Nanobody mutations against a Pseudobutyrivibrio PepSY-type protein

The target was a peptidase propeptide and YPEB domain-containing protein from Pseudobutyrivibrio, possibly just one domain of it. Its site combined helix, strand and loop residues, with both hydrophobic and acidic side chains on offer.

Target sequence: MKNNFASTFTSFNSLFANMVNRITEEKALRIVLSNLGYSEEEIQYSSVRGTTGEKVYDVKVIADGEAYYYTIDMTTGKCSLKNIVFA

Starting nanobody (VHH): QVQLVESGGGSVQAGGSLRLSCAASGTTLSDYAMGWFRQAPGKEREGVAALFPAEGSTYYADSVKGRFTVSLDNAKNTVYLQMNSLKPEDTALYYCAARYISGGGGVSPGSMTYWGQGTQVTVSA

The predicted pose of the binder on its target:
């Protein structure tokens, strides 16, 4: 993780760079599906949520009647399963 | 090659406790995703809990959260399901199941490759 405390310009550009350098929602979903081992054709539902300034996407996938809740780090793609809602 | 053997089932009155065991042979559990499932007469098999041994993470069905706990004994290659505050609704045949973690898929009954033969749990009012 890089910190730059030296300038106001860096602060503004850090917000803009986070917006530009973050992984896409589509890639976040692909990371989750790869972790689960499903193709897009095998899932019943998916959603990806994340806003400007957040550090993670919240990803939900329903497959085989079960809901899987992940977070994906917007910069690194670090994939974390947070909850399973069983059928 | 992988064999799973459940034990520890039995009869208990409501409010009681039981501990189920799932002994695995032919492999190392860290290569697997594990699940506990149950099936009551006339009902479909349902997920109770999941365990990912390599990460040490566990997940529970809402109906058992706070009452059931999954744990792992790596030395014995055995997964446990501690069931506390048992209710008549918990009466079922309980199964442990596993799939290779690298094979992908979820932890639904349809995703599991290896199944034990089950152990009966009966909870009287």
């Amino acid at each position: 993780m890089k910190n730059n405390f030296a300038s106001t310009f860096t602060s503004f550009n850090s917000l803009f760079a986070n917006m530009v350098n973050r992984i896409t929602e589509e890639k976040a979903l692909r990371i989750v599906l790869s972790n689960l081992g499903y193709s897009e054709e095998e899932i019943q539902y998916s959603s990806v949520r994340g806003t400007t300034g957040e550090k993670v996407y919240d990803v939900k996938v329903i497959a085989d009647g079960e809901a899987y809740y992940y977070t994906i780090d917007m910069t690194t793609g670090k994939c974390s399963l947070k909850n399973i809602v069983f059928a | 090659q992988v064999q799973l053997v459940e034990s520890g089932g039995g009869s208990v009155q409501a409010g009681g406790s039981l501990r189920l065991s799932c002994a695995a042979s032919g492999t190392t559990l860290s290569d697997y995703a594990m699940g506990w499932f149950r099936q009551a007469p006339g009902k479909e098999r349902e997920g109770v809990a999941a365990l990912f041994p390599a990460e040490g993470s566990t997940y529970y069905a809402d109906s058992v959260k706070g009452r059931f706990t999954v744990s792992l004994d790596n030395a014995k290659n055995t997964v446990y399901l501690q069931m506390n505050s048992l209710k008549p609704e918990d009466t079922a045949l309980y199964y442990c199941a596993a799939r290779y973690i690298s094979g992908g898929g979820g932890v639904s009954p349809g995703s599991m490759t290896y199944w034990g033969q089950g152990t009966q749990v009966t909870v009287s009012a």

Numbering runs sequentially along each chain and follows no antibody scheme. Every structure and outcome here came from computer prediction, not from a bench measurement.

Initially, the nanobody's CDR2 residues Ala50, Phe52 and Tyr59, with framework Ala61, covered the target's stretch from Leu81 to Phe86. Its CDR3 reached target Leu36, Asp64, Glu66, Tyr68 and Ile84. Each variant was built from and compared with the best design up to that point, called the working design.

Variant 1. Carrying A50G+S108G, the binder was predicted to attach far less firmly. The nanobody's Ala50 had rested against target Phe86, while its Ser108 had hydrogen-bonded to target Asp64 and leaned on Glu66. With both side chains gone, no reliable pose emerged. Lost contacts or extra backbone flexibility could have been responsible, at either position.

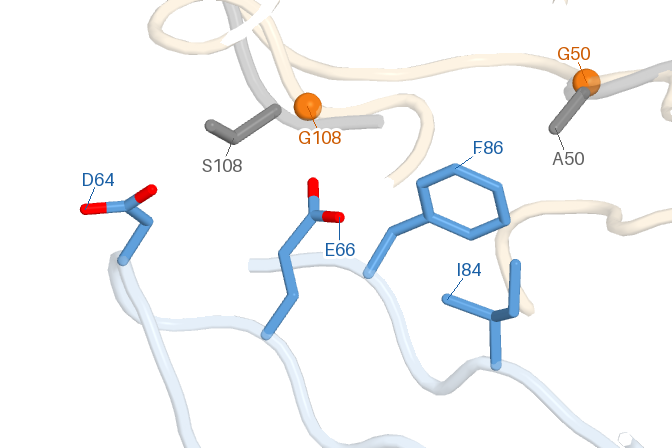
A50G+S108G near target Asp64, Glu66, Ile84 and Phe86, with old side chains gray, new ones orange and target residues blue. Only one of the repeated predictions is pictured each time, with dashes for its possible hydrogen bonds; the description keeps to bonds found in a majority of the models.

Variant 2. Predicted binding after G105A+S108H was sharply reduced. In CDR3, Gly105 had formed a backbone-to-backbone hydrogen bond with target Leu36, and Ser108 had offered a compact hydroxyl to target Asp64. Both replacements added bulk, and the complex could not be placed with confidence. The pairing left open which mattered.

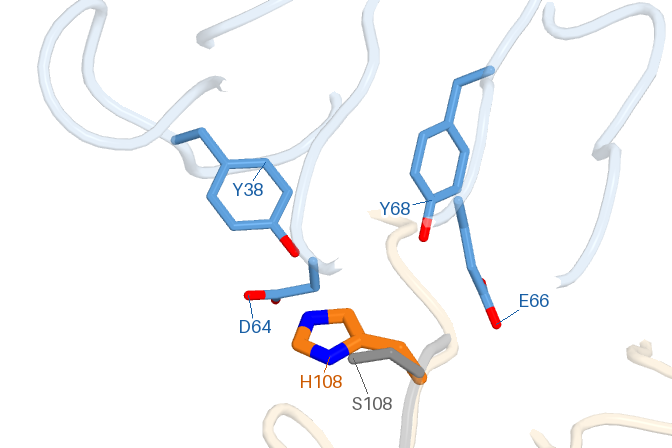
S108H beside target Tyr38, Asp64, Glu66 and Tyr68.

Variant 3. With Y100D, the modeled interaction was reinforced. Neither tyrosine nor aspartate at this CDR3 position touched the target consistently, so the effect was probably indirect, through the loop's shape. New hydrogen bonds joined the nanobody's Gly105 backbone to the target's Asn35 backbone, its Ser108 to target Tyr38, and its Gly110 backbone to target Asp64. Its Val107 stopped packing against target Ile84. This became the working design.

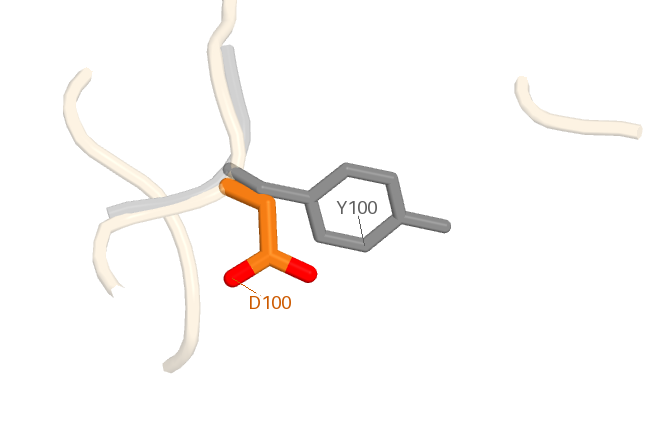
Y100D, with no target residue near enough to be drawn.

Variant 4. The predicted outcome of G104P was a large loss of binding. The nanobody's Gly104 had only grazed target Asn35, Leu36 and Gly37, and proline still brushed the first two. That small difference did not explain the drop. Proline may have restricted a bend that CDR3 needed.

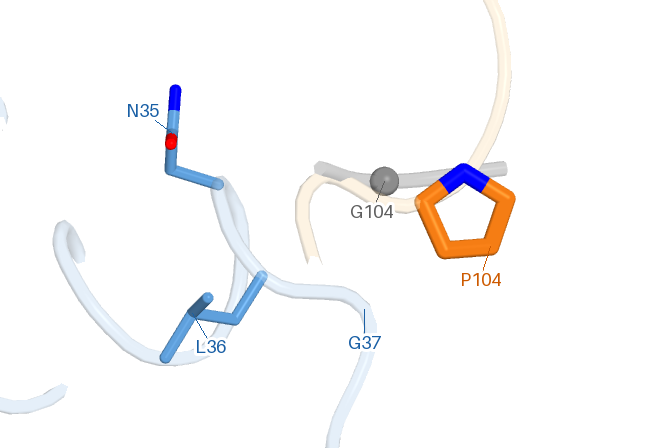
G104P next to target Asn35, Leu36 and Gly37.

Variant 5. Modeling suggested that S108H, now on its own, greatly loosened binding. The nanobody's Ser108 had hydrogen-bonded to target Tyr38 and Asp64, nestled against Asp64 and Glu66, and bonded to Tyr68 through its backbone. Histidine left no dependable pose, probably because its ring could not fit where the hydroxyl had sat. This mutation could therefore have accounted for variant 2, although the background differed.

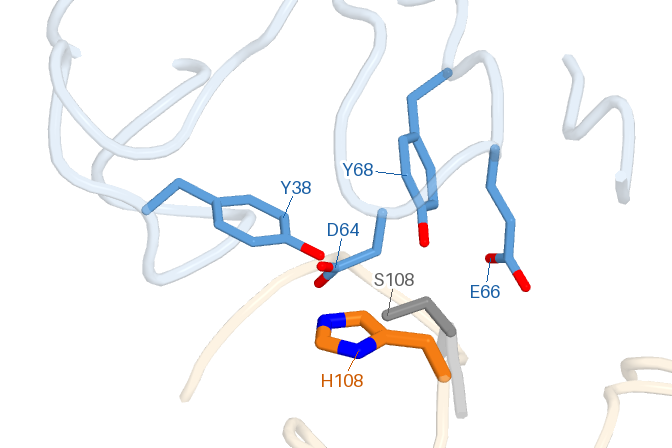
S108H among target Tyr38, Asp64, Glu66 and Tyr68.

Variant 6. G106I gave a much worse predicted binder. Gly106 in CDR3 had shared a backbone hydrogen bond with target Leu36, and with isoleucine the binding mode became uncertain. A branched side chain plausibly blocked the close approach of the two main chains.

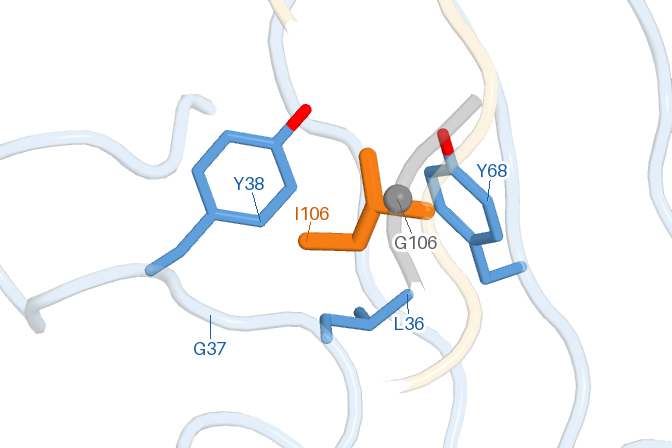
G106I near target Leu36, Gly37, Tyr38 and Tyr68.

Variant 7. Carrying G105K, the binder was expected to attach more firmly. The nanobody's Lys105 kept the same backbone hydrogen bonds to target Asn35 and Leu36 that glycine had made, so the contacts did not explain the gain. Evidently this position had room for a long side chain. G105K joined Y100D in the working design.

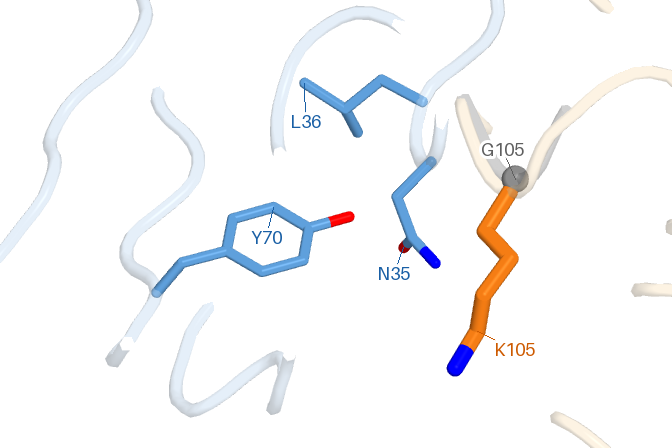
G105K alongside target Asn35, Leu36 and Tyr70.

Variant 8. Computed binding after Y59M+S108L fell steeply. Tyr59 in CDR2 had hydrogen-bonded to the target's Leu81 backbone and lain across Leu81, Asn83, Ile84 and Phe86. The nanobody's Ser108 had bonded to target Tyr38 and Asp64. Neither replacement had a hydroxyl, and no trustworthy pose remained, so either could have done the damage.

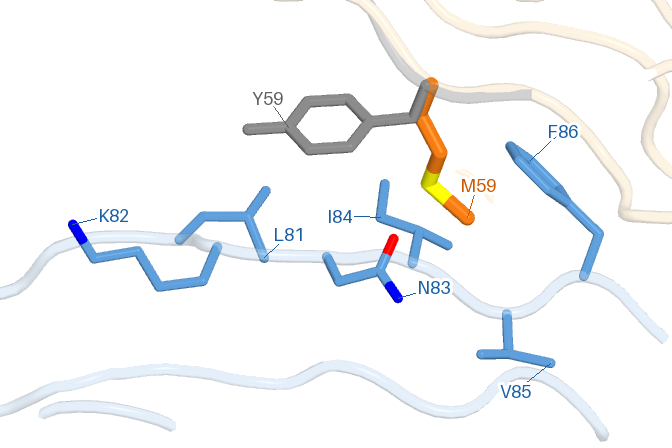
Y59M against the target stretch from Leu81 to Phe86.

Variant 9. With S111E, the predicted interaction was badly undermined. Ser111 in CDR3 had hydrogen-bonded to target Tyr38, whereas the glutamate variant found no convincing placement. A negative charge may have been unwelcome near a surface carrying the target's Glu42 and Asp64.

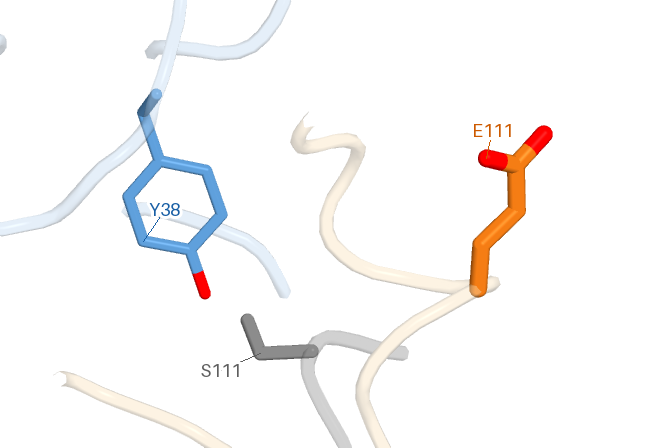
S111E beside target Tyr38.

Variant 10. The computed outcome of G106S+V107D was a major loss of binding. These CDR3 neighbors had used their backbones to bond to target Leu36 and Tyr68, respectively, and afterward the pose was unresolved. Serine may have crowded position 106, or aspartate may have put charge in a spot suited to a nonpolar group.

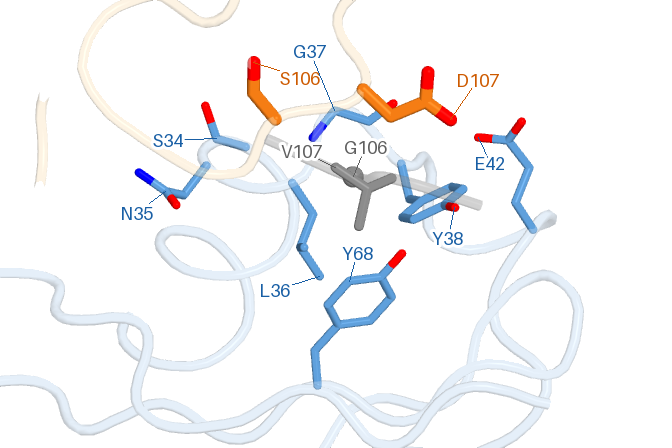
G106S+V107D near target Asn35, Leu36, Tyr38, Glu42 and Tyr68.

Variant 11. The model indicated that V107G loosened binding considerably. The nanobody's Val107 had bonded to target Tyr68 through its backbone, which glycine could in principle also do, yet no clear pose survived. Valine's branched side chain may have held the loop in shape for that bond.

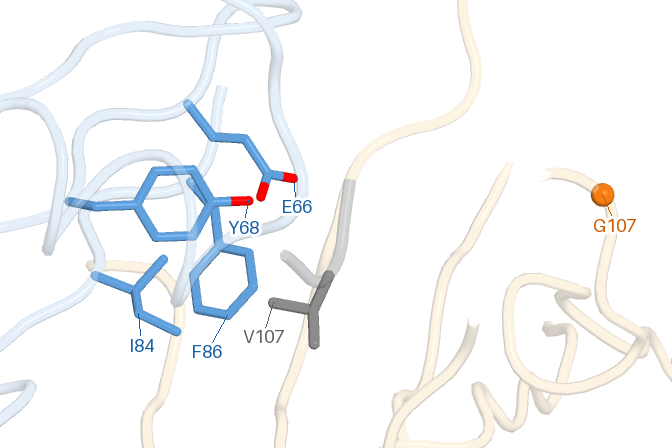
V107G near target Glu66, Tyr68, Ile84 and Phe86.

Variant 12. A50V+P109S brought no real change in predicted binding. The nanobody's Val50 sat against target Phe86 as alanine had, suggesting room for a slightly larger hydrophobic group. In CDR3, Pro109 had only skimmed target Glu66, and serine made no lasting contact. Neither mutation was kept.

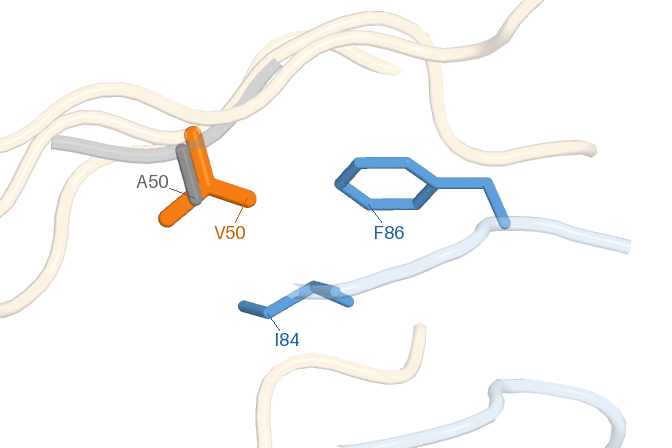
A50V next to target Ile84 and Phe86.

Variant 13. Carrying P109S alone, the binder was predicted to attach about as firmly. Position 109 of the nanobody traded a faint touch on target Glu66 for one on Asp64. The proline thus seemed dispensable, and A50V had probably been neutral too. The working design stayed as it was.

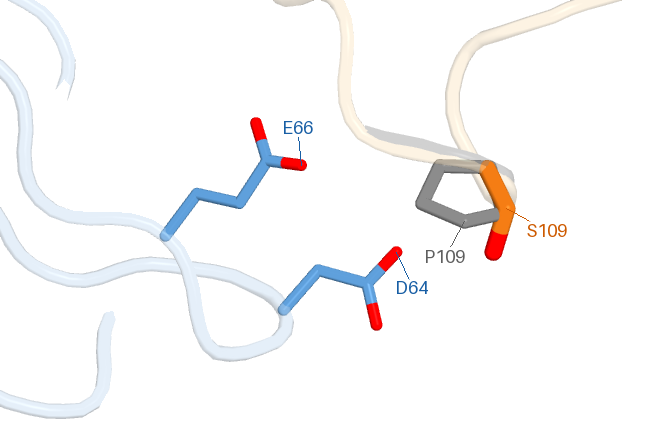
P109S near target Asp64 and Glu66.

Variant 14. Predicted binding after G110R+S111M improved. The nanobody's Gly110 had by then only grazed target Asp64, but arginine packed against it and formed salt bridges with both Asp64 and Glu42. Its Met111 exchanged serine's hydrogen bond to target Tyr38 for packing against Gly37 and Tyr38. Its Ser108 meanwhile lost packing on target Glu66 and the backbone bond to Tyr68. Charge pairing and added nonpolar contact both made chemical sense, but their shares could not be separated. Both mutations entered the working design.

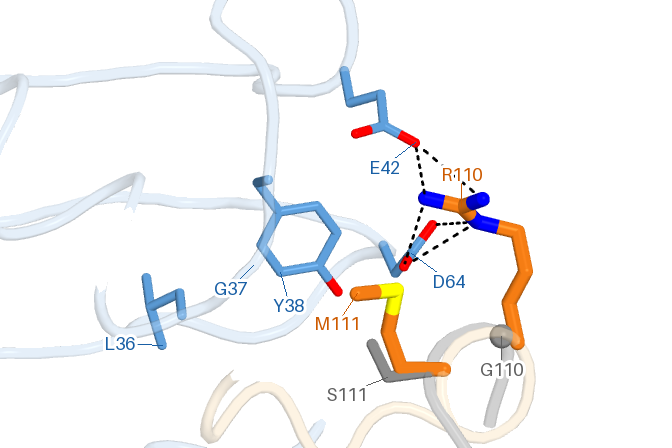
G110R+S111M with target Gly37, Tyr38, Glu42 and Asp64.

Variant 15. With Y59W+K105P, the modeled interaction was severely undermined and had no credible pose. Tryptophan changed the ring shape and removed the hydroxyl with which the nanobody's Tyr59 had reached the target's Leu81 backbone. Proline removed the amide hydrogen and stiffened the main chain where Lys105 had bonded to target Asn35 and Leu36. Either might have been enough.

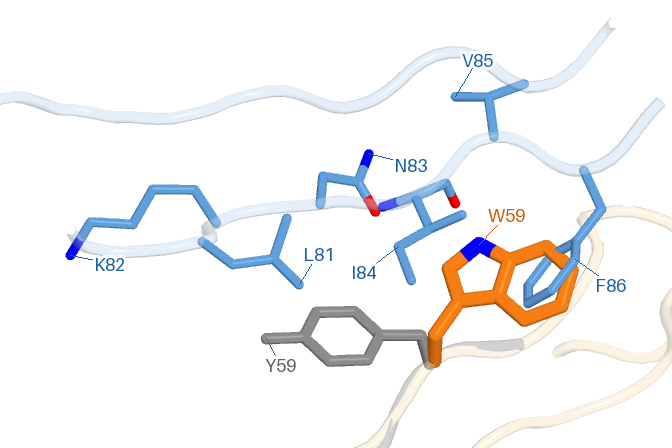
Y59W over the target stretch from Leu81 to Phe86.

Variant 16. The expected outcome of V107Y+R110D was a heavy loss of binding. The nanobody's Arg110 had paired with target Glu42 and Asp64, which aspartate would likely repel. Tyrosine also added bulk where its Val107 had made a backbone bond to target Tyr68. The pose became unreliable, and neither mutation could be singled out.

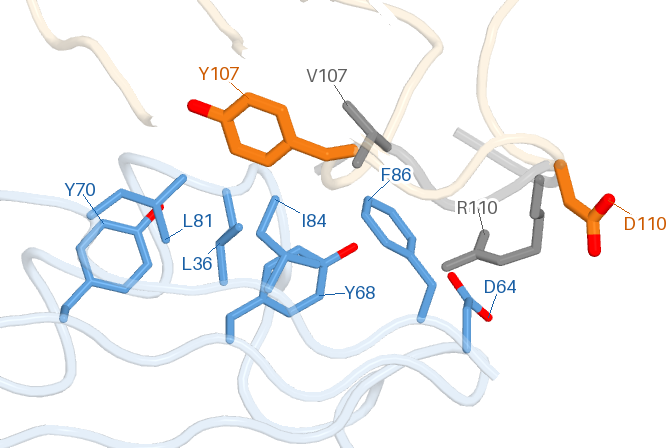
V107Y+R110D near target Leu36, Asp64, Tyr68, Tyr70 and Ile84.

Variant 17. The modeled complex suggested that R99H left binding essentially unchanged. Arg99 in CDR3 had hydrogen-bonded to the target's Leu36 backbone, while the shorter histidine held no regular contact. That bond apparently contributed little, and the working design retained arginine.

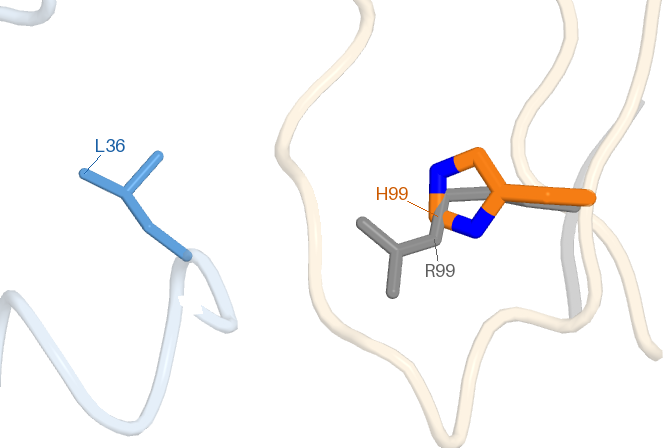
R99H near target Leu36.

Variant 18. G106Y produced a far worse predicted binder. The nanobody's Gly106 had been bonded backbone to backbone with target Leu36, and tyrosine left no well-defined pose. Together with the isoleucine and serine variants, this pointed to a position needing glycine's small size or backbone freedom.

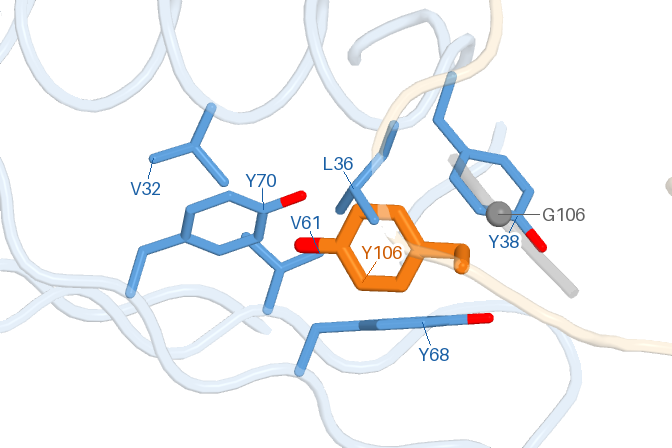
G106Y among target Val32, Leu36, Tyr38, Val61, Tyr68 and Tyr70.

The best design overall was variant 14, carrying Y100D+G105K+G110R+S111M. It was predicted to bind far better than the starting nanobody, with a confidently modeled interface.

Final sequence: QVQLVESGGGSVQAGGSLRLSCAASGTTLSDYAMGWFRQAPGKEREGVAALFPAEGSTYYADSVKGRFTVSLDNAKNTVYLQMNSLKPEDTALYYCAARDISGGKGVSPRMMTYWGQGTQVTVSA

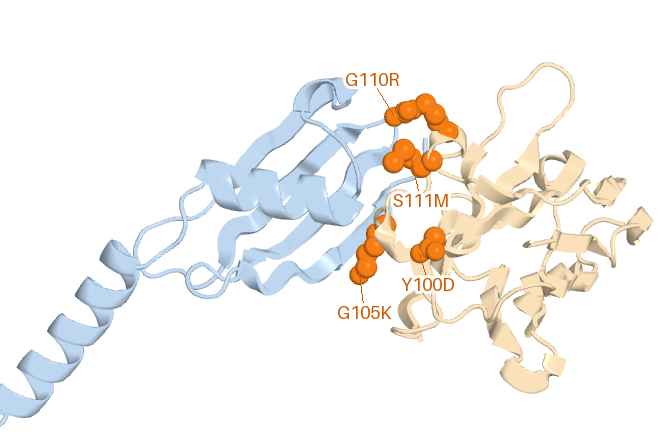
The whole final complex, with the target pale blue, the binder pale orange and side chains that differ from the start as orange spheres.

The predictions favored a binder that gripped two parts of this target. Over the target's Leu81 to Phe86 stretch, they supported keeping the nanobody's Phe52, Tyr59 and Ala61, with alanine or valine at 50. The case for Tyr59 rested on its broad contacts and on paired mutations only, and Phe52 and Ala61 were never varied.

In CDR3, they favored glycine at 104 and 106, lysine at 105 and valine at 107, with positions 105 to 107 making backbone bonds to target Asn35, Leu36 and Tyr68. Position 108 suited a small hydroxyl facing target Tyr38 and Asp64. A positive Arg110 toward target Glu42 and Asp64 was favored together with a nonpolar Met111 against target Gly37 and Tyr38. Asp100 helped without steady contact, while positions 99 and 109 tolerated the substitutions tried.

The predictions argued against proline at 104, bulk at 106 or 108, glycine at 107 and glutamate at 111. On weaker evidence from paired mutations, they also discouraged proline at 105, aspartate or tyrosine at 107, and a negative charge at 110.